How does a binder hold a surface that is oily and positively charged at once? The target is SpoVG from Sporolituus thermophilus, a member of a bacterial protein family best known for its part in sporulation. The site mixes exposed aromatic and aliphatic side chains with several arginines and lysines. A binder has to cover the first kind with nonpolar surface and answer the second with negative or polar groups, often within a few residues of each other.

The binder is a nanobody, a single antibody domain that makes contact mainly through three loops, CDR1, CDR2 and CDR3. Residues are numbered sequentially along each chain shown, not by an antibody scheme.

Target sequence: MMKITSVMFKKANRQQEKLPGVIAIANIEIENAIVIRDVLFGKYPDDSNKYFLRFPRRKSQIGFYLVAYCISKEIHEQVIAQVIEAWQRIDTNEFEQEGKTVVEIV
Starting nanobody sequence: QVQLVESGGGLVQPGRSLRLSCAASGYKLSDYITAWYRQAPGKQRELVASILYDDYIDYADSVKGRFTISRDNGKNTVYLQMNSLKPEDTAVYYCNVPGPKYWGQGTQVTVSS

Modelled complex:
């Protein structure tokens, strides 16, 4: 099982808030070793118990490219489950006041 | 063995439509990301559409509104419906599974009067 070791949640910026269902931006630390920044974290509008992650991509002159991604559905499900668990444990006051908060997963 | 087979390319006039297919064997497309790339002569290969395992879809700005990616899990096939084709869409189109790095051989699309 791929282990998420911490998640920083940040409030979405004005452009990101226009994306349906986005509730925060997540910086995900994997195995105390790798951080993937700027992952969109959200909730489907018509399913209040179903969350999503959207990993970053970059536009280029001729298209776009994937910056980071989970290689399979199984891995994606492992990652999002841990992010959801972390989200449920945030310091809500810190998130609202500071615009960001970190949850460490032990 | 894992195989990806593209089909549906051809020569068409501007404004017409084509539907490309990418049929997979040896694994389930619904477990991975599938992407369509294209490469015109003398240009770099570009990613034009992708569909994730949860049906999230992305498009390059140059094809948004004209191309539609979709997946039929029962047929283990990903499609690219290309409407309102322009000469600029002329390229070899490849399907790709980025995680395990599977590639098809490509199918030629030519848009010319």
């Amino acid at each position: 099982m791929m282990k998420i070791t911490s998640v920083m949640f940040k409030k979405a910026n004005r452009q990101q808030e226009k994306l349906p269902g986005v509730i925060a931006i997540a910086n995900i630390e994997i195995e105390n070793a790798i951080v993937i920044r700027d992952v969109l974290f959200g909730k489907y509008p018509d399913d209040s118990n179903k969350y999503f992650l959207r990993f970053p991509r970059r536009k280029s002159q001729i298209g776009f490219y994937l910056v980071a991604y989970c290689i399979s559905k199984e891995i994606h499900e492992q990652v999002i489950a841990q992010v959801i668990e972390a989200w449920q444990r945030i310091d809500t006051n810190e998130f609202e006041q500071e615009g960001k908060t970190v949850v460490e997963i032990v | 063995q894992v195989q990806l087979v593209e089909s549906g390319g051809g020569l068409v006039q501007p404004g017409r439509s084509l539907r490309l297919s990418c049929a997979a064997s040896g694994y389930k497309l619904s477990d991975y990301i599938t992407a369509w790339y294209r490469q015109a002569p003398g240009k770099q290969r570009e990613l034009v559409a992708s569909i994730l395992y949860d049906d999230y879809i992305d498009y390059a700005d140059s094809v948004k509104g004209r191309f539609t990616i979709s997946r039929d899990n029962g047929k283990n096939t990903v499609y690219l419906q290309m409407n309102s084709l322009k000469p600029e869409d002329t390229a070899v189109y490849y399907c790709n599974v980025p995680g395990p790095k599977y590639w098809g051989q490509g199918t030629q699309v030519t848009v010319s009067s």

On the target, F64, L66 and Y69 supply the oily surface, while K50, R54, R57, K59 and K73 supply positive charge. In the starting design, CDR2 does much of the work: Y53 reaches C70 and H76, D54 pairs with R54, and D58 pairs with R57. CDR1 lies near K73 and Y69, and P98 of CDR3 also touches Y69.

Structures and effects alike are computed, the effects by comparing a structure prediction model's interface scores; nothing here is measured. Each trial alters the parent sequence, meaning the best design so far.

## Trial 1: D54Y

Problem. Binder residue D54, in CDR2, hydrogen-bonds to target Y44 and forms a salt bridge with target R54. Is the interaction with the target likely to be reinforced by D54Y?

Solution. No, it is likely undermined, and by a large margin. The parent sequence stays as it is. The aspartate's two contacts disappear, and the model cannot place Y54 with any confidence. A likely reason is that tyrosine has no negative charge to offer target R54.

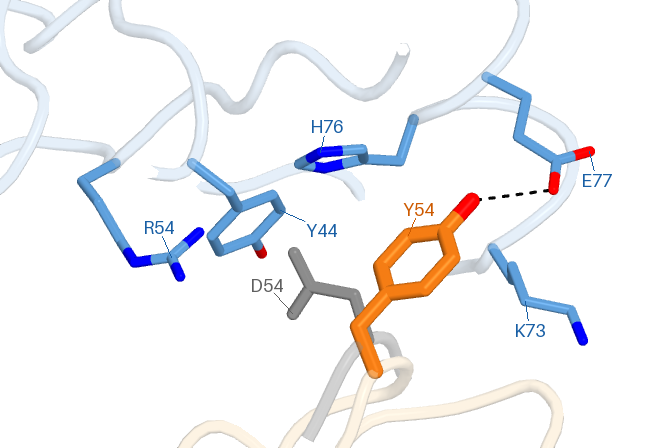
D54Y on the binder, with target residues Y44, R54, K73, H76 and E77; the old side chain is gray, the new one orange and the target blue. Here and below, any dashes link polar atoms that lie close in one sampled model; the description keeps to bonds found in a majority of the models.

## Trial 2: D31N

Problem. D31, in CDR1, meets target K73 through a hydrogen bond between the two backbones. Does D31N cost us anything in binding to the target?

Solution. No cost; binding is predicted to hold about level, so the parent sequence is kept. N31 makes the same backbone bond to K73, and binder L47 additionally touches target L66. The replacement probably matters little because the contact does not involve the side chain.

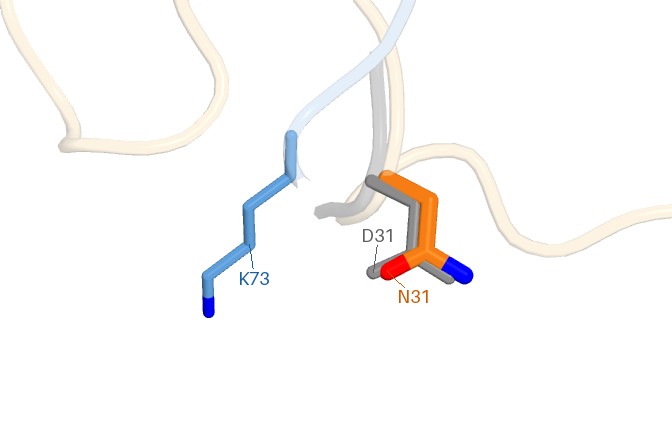
D31N on the binder, beside target residue K73.

## Trial 3: D58E

Problem. D58, in CDR2, pairs with target R57 and rests against target F64. Rate D58E as a modification to the binder's binding.

Solution. Neutral, most likely, and the parent sequence is unchanged. E58 keeps both the salt bridge with R57 and the contact with F64. Glutamate carries the same negative charge on a slightly longer side chain, which is presumably why it can stand in here. Small extra contacts, from S50 to F64 and from P98 to L66, bring no clear predicted gain.

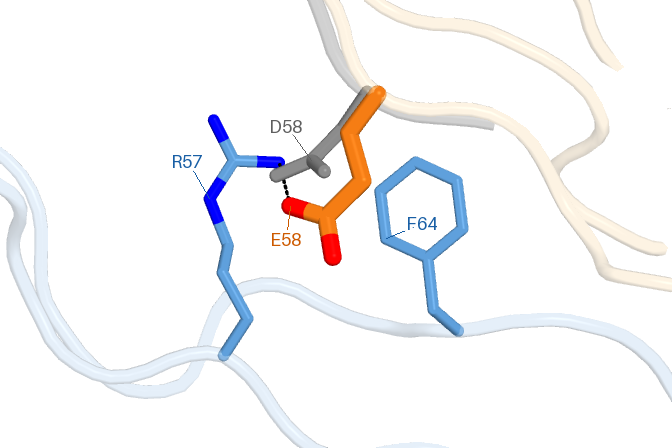
D58E on the binder, with target residues R57 and F64.

## Trial 4: D54R

Problem. Return to D54, the CDR2 partner of target Y44 and R54. Is the interaction with the target likely to be reinforced by D54R?

Solution. No, it is likely undermined, again by a large margin, and the parent sequence stands. The bonds to Y44 and R54 are gone, and the new arginine has no dependable position in the model. The plainest inference is charge: a positive side chain now faces target R54, where a negative one had paired with it.

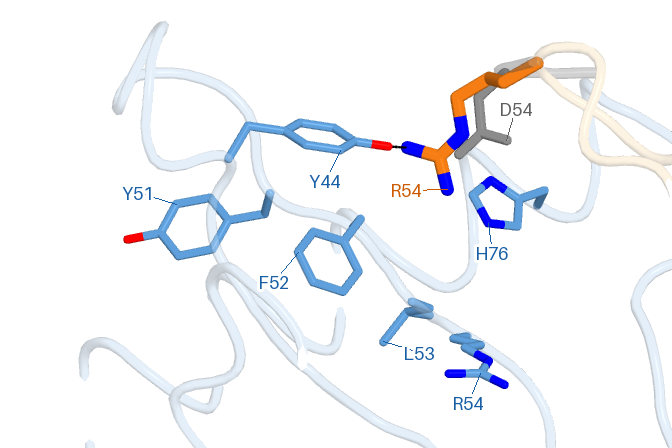
D54R on the binder, with target residues Y44, Y51, F52, L53, R54 and H76.

## Trial 5: P98G and K101Q

Problem. P98, in CDR3, lies against target Y69. K101, further along the same loop, has no lasting contact with the target. Does the pair P98G and K101Q cost us anything in binding to the target?

Solution. Yes, much of the binding is predicted to be lost, and the parent sequence is retained. Neither G98 nor Q101 is placed reliably. Glycine has no side chain with which to cover Y69, which may be part of the cause, but the two replacements came together and their shares cannot be separated.

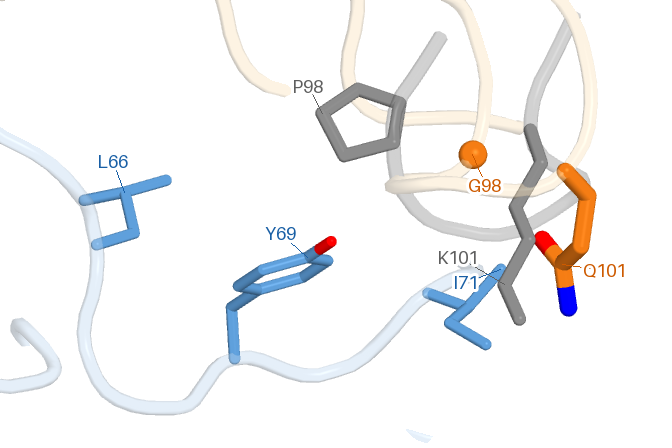
P98G and K101Q on the binder, with target residues L66, Y69 and I71.

## Trial 6: Y53Q

Problem. Y53, in CDR2, lies against target S72, K73 and H76, and its side chain hydrogen-bonds to the backbone of C70 and to H76. Rate Y53Q as a modification to the binder's binding.

Solution. Harmful, most likely, by a plain margin, so Y53 stays. Q53 keeps the bond to C70 and touches the same three residues, but it loses the bond to H76. Nearby, D54 gives up its salt bridge with target R54 and now meets Y44 through its backbone. Glutamine lacks tyrosine's large aromatic ring, which may be why it serves less well.

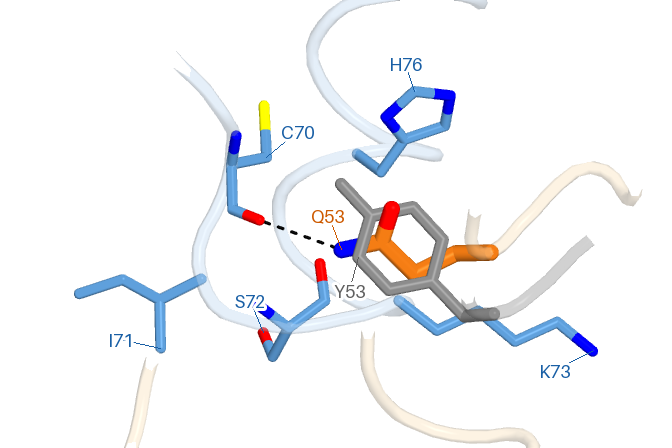
Y53Q on the binder, with target residues C70, I71, S72, K73 and H76.

## Trial 7: S50T

Problem. S50, in CDR2, only grazes target F64. Is the interaction with the target likely to be reinforced by S50T?

Solution. Yes, likely reinforced, by a plain margin. The parent sequence now carries S50T. T50 rests properly against F64 and hydrogen-bonds to target R57. Threonine keeps serine's hydroxyl and adds a methyl group, a combination that plausibly suits an aromatic residue beside a charged one.

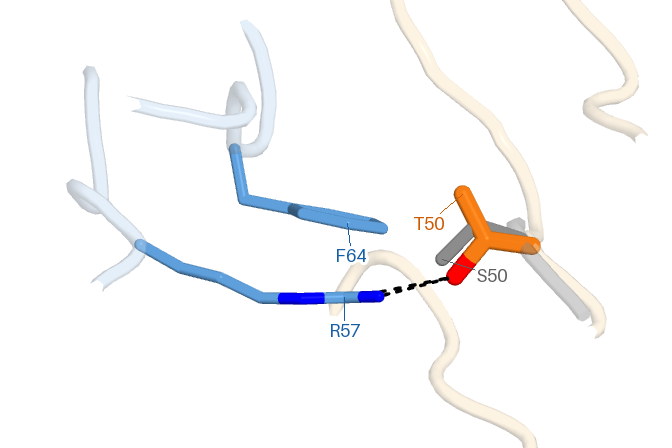
S50T on the binder, with target residues R57 and F64.

## Trial 8: L52F and G99I

Problem. L52, in CDR2, comes only marginally close to target R57, and G99, in CDR3, only marginally close to Y69 and I71. Does the pair L52F and G99I cost us anything in binding to the target?

Solution. Yes, a large part of the binding is predicted to be lost, and the parent sequence is kept. This happens even though F52 gains contact with target L66, and I99 with Y69 and I71. Meanwhile T50 loses both R57 and F64, and D58 loses F64. Perhaps the added bulk disturbs its neighbors; which replacement is responsible stays open.

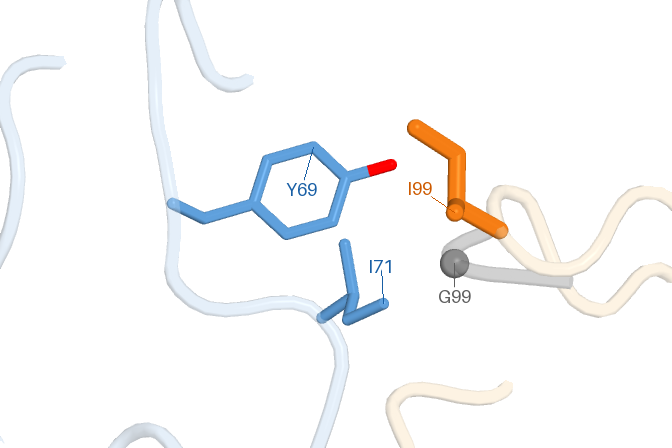
G99I on the binder, with target residues Y69 and I71.

## Trial 9: Y59I and P98R

Problem. Y59, at the end of CDR2, scarcely reaches target F64. P98, in CDR3, touches Y69 and also bonds to it through its backbone. Rate the pair Y59I and P98R as a modification to the binder's binding.

Solution. Harmful, most likely, and severely so; neither replacement is adopted. R98 still touches Y69 but without the backbone bond, while L47 and T50 both lose F64 and T50 also loses R57. Arginine brings more positive charge to a site already rich in it, a possible cause, though Y59I may contribute as well.

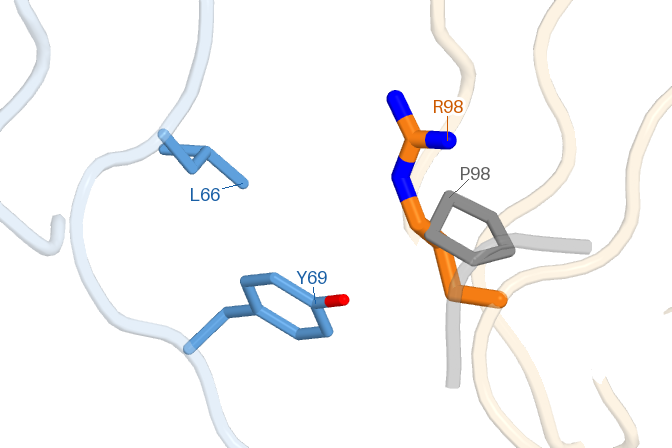
P98R on the binder, with target residues L66 and Y69.

## Trial 10: Y53R and G99D

Problem. Y53 is the CDR2 tyrosine that reaches C70 and H76, and G99 is the CDR3 glycine at the edge of Y69 and I71. Is the interaction with the target likely to be reinforced by Y53R together with G99D?

Solution. No, it is likely undermined, by a large margin, and the parent sequence remains. Neither new side chain settles into a trustworthy position, so Y53's contacts vanish. Arginine gives up the aromatic ring and adds positive charge near target K73, a plausible handicap, but G99D cannot be cleared of blame.

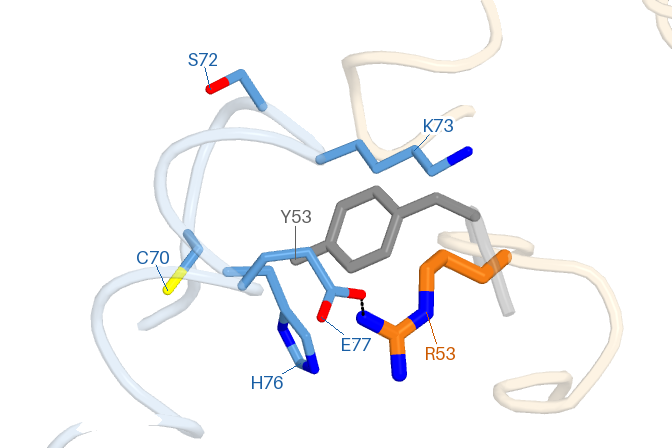
Y53R on the binder, with target residues C70, S72, K73, H76 and E77.

## Trial 11: D54E

Problem. D54 has so far been replaced by a neutral and by a positive residue. Does D54E, which keeps the negative charge, cost us anything in binding to the target?

Solution. Yes, much of the binding is predicted to be lost, and D54 stays. The model finds no reliable place for E54, and the contacts with target Y44 and R54 go. Charge alone therefore seems insufficient; the shorter length of aspartate probably matters too.

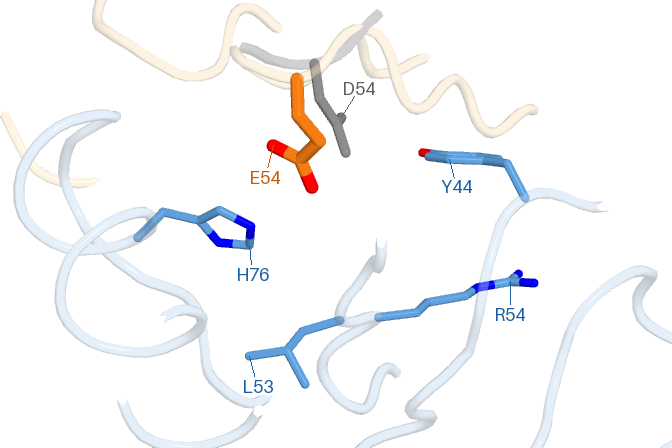
D54E on the binder, with target residues Y44, L53, R54 and H76.

## Trial 12: Y56R and G99N

Problem. Y56, in CDR2, lies against target R54, and G99 still grazes Y69 and I71. Rate the pair Y56R and G99N as a modification to the binder's binding.

Solution. Harmful, most likely, by a large margin; the parent sequence does not change. R56 still touches R54, but now sets like charge beside like, which probably hurts. N99 makes firmer contact with Y69 and I71, while T50 loses its bond to R57. The joint result does not show how much either replacement contributes.

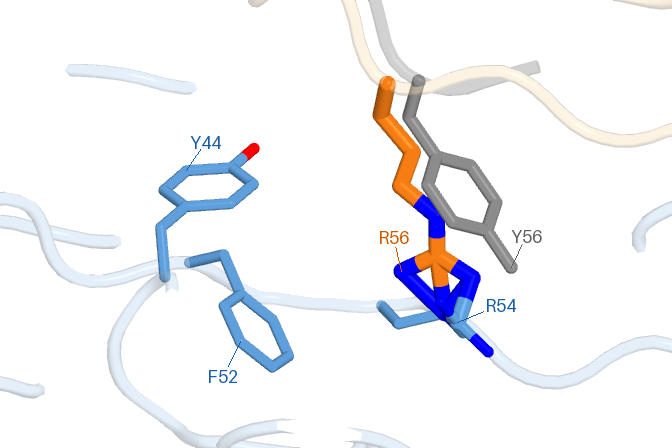
Y56R on the binder, with target residues Y44, F52 and R54.

## Trial 13: Y56Q

Problem. The same CDR2 tyrosine, Y56, is now replaced alone. Is the interaction with the target likely to be reinforced by Y56Q?

Solution. Yes, likely reinforced, by a plain margin. The parent sequence now holds S50T and Y56Q. Q56 stays against target R54 and adds a side-chain hydrogen bond to the backbone of L53. The gain comes despite losses: T50 drops its bond to R57, and D54 its contacts with Y44 and R54, although D58 now pairs with R54 as well as R57. Glutamine is polar yet uncharged, so it can bond here without repelling the arginine.

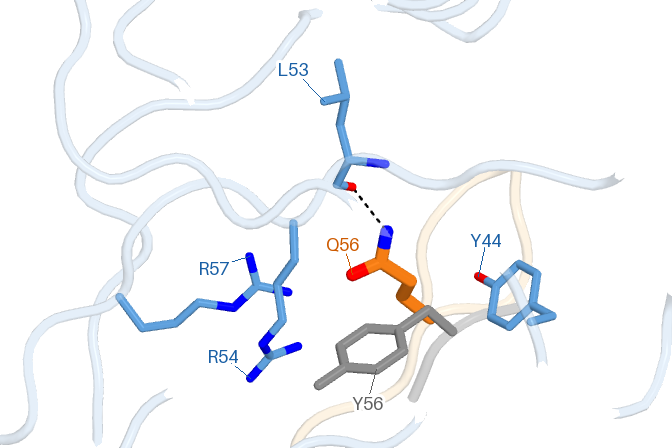
Y56Q on the binder, with target residues Y44, L53, R54 and R57.

## Trial 14: D58E and Y59D

Problem. D58 now pairs with both R54 and R57 of the target and touches F64; its neighbor Y59 barely meets F64. Does the pair D58E and Y59D cost us anything in binding to the target?

Solution. Yes, a great deal of binding is predicted to be lost, and the parent sequence is kept. Neither E58 nor D59 is placed with confidence. D58E alone was neutral in an earlier parent, so Y59D, which puts a charge near oily F64, is a reasonable suspect, but the changed background prevents a firm verdict.

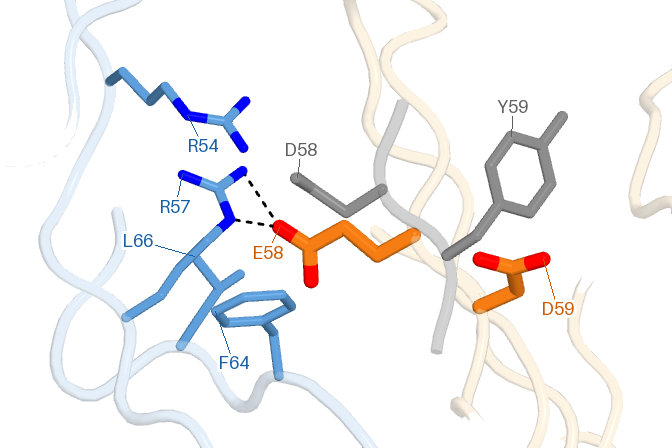
D58E and Y59D on the binder, with target residues R54, R57, F64 and L66.

## Trial 15: D31N and T50L

Problem. D31 keeps its backbone bond to target K73, and T50 rests against F64. Rate the pair D31N and T50L as a modification to the binder's binding.

Solution. Neutral, most likely, so neither is carried forward. N31 preserves the backbone bond. L50 touches L66 as well as F64, but I33 of CDR1 loses its own contact with L66. One oily contact seems to replace another, which may explain the level result.

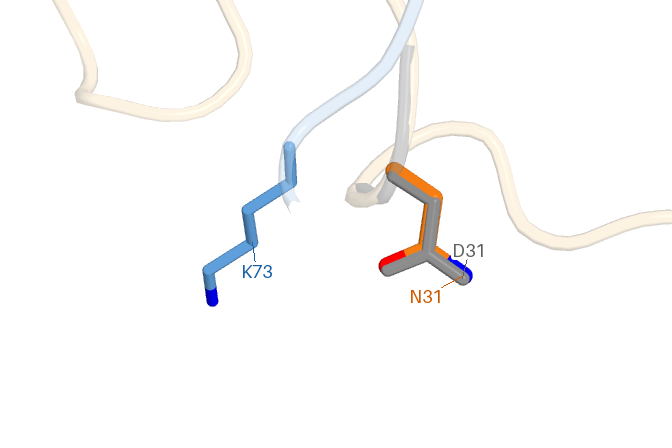
D31N on the binder, beside target residue K73.

## Trial 16: T50I and Y53H

Problem. T50 touches F64, and Y53 holds C70 and H76 while lying against S72 and K73. Is the interaction with the target likely to be reinforced by T50I together with Y53H?

Solution. No, it is likely undermined, by a large margin, and the parent sequence stands. I50 gains L66, and H53 keeps everything except the bond to H76. I33 loses L66, as it did in the neutral trial before. These modest changes do not explain so large a drop, and the pair cannot be untangled.

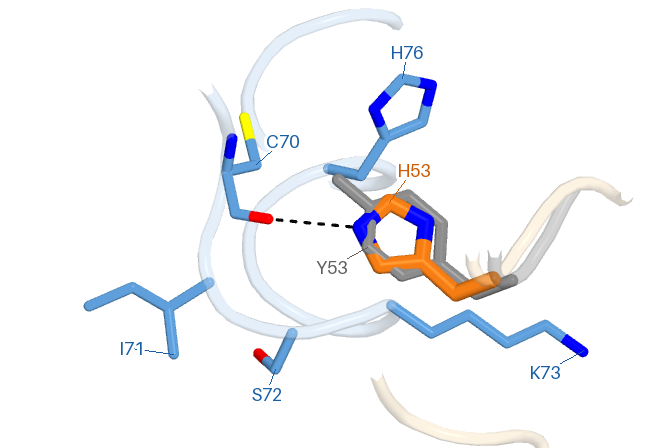
Y53H on the binder, with target residues C70, I71, S72, K73 and H76.

## Trial 17: L52N and P98M

Problem. L52, in CDR2, barely approaches target R57, and P98, in CDR3, lies against Y69. Does the pair L52N and P98M cost us anything in binding to the target?

Solution. No, it is predicted to gain binding, by a plain margin, and both replacements join the parent sequence. N52 has no lasting contact, while M98 covers L66 as well as Y69, as a longer nonpolar side chain plausibly can. D54 regains Y44 and pairs with K50, and the backbone of I57 bonds to R54. Y53 loses its bond to H76. The credit belongs to the pair.

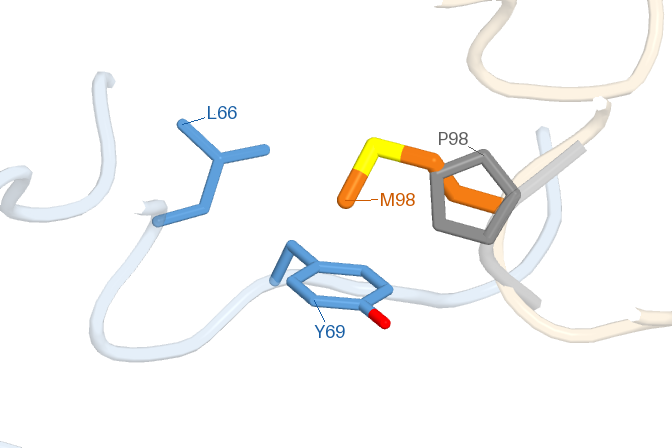
P98M on the binder, with target residues L66 and Y69.

## The resulting design

The best design overall carries S50T, L52N, Y56Q and P98M, and is predicted to bind far better than the starting one.

Final nanobody sequence: QVQLVESGGGLVQPGRSLRLSCAASGYKLSDYITAWYRQAPGKQRELVATINYDDQIDYADSVKGRFTISRDNGKNTVYLQMNSLKPEDTAVYYCNVMGPKYWGQGTQVTVSS

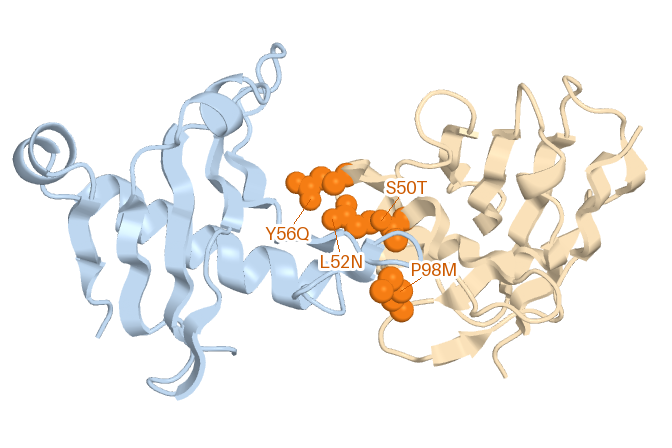
The whole final complex, with the target pale blue, the binder pale orange and the side chains that differ from the start shown as orange spheres.

## What this target wants from a binder

The predictions favor a CDR2 that answers positive charge precisely. Position 54 wants aspartate: neutral, positive and longer negative replacements all fare far worse, even though aspartate's partners shift among Y44, R54 and K50. Position 58 wants a negative charge for R57 and R54; glutamate is tolerated alone in the starting design, but not alongside Y59D.

Position 53 favors tyrosine over every alternative tried, though only glutamine was tested alone. Its bond to H76 is not essential, since the final design lacks it. Position 56 favors neutral, polar glutamine beside R54, and arginine there looks unwise. Position 50 wants a modest side chain against F64: threonine improves on serine, leucine appears no better, and isoleucine is unresolved.

In CDR3, position 98 seems to want a nonpolar side chain that covers Y69 and, better still, L66; glycine and arginine both appear in failing pairs. Every replacement of G99 or Y59 also belongs to a pair that fares far worse, so leaving both alone is the cautious choice. At position 31, the backbone carries the contact, and asparagine serves as well as aspartate.

Above all, the predictions warn against adding positive charge to this surface, and against counting new contacts as gains when neighboring ones are lost.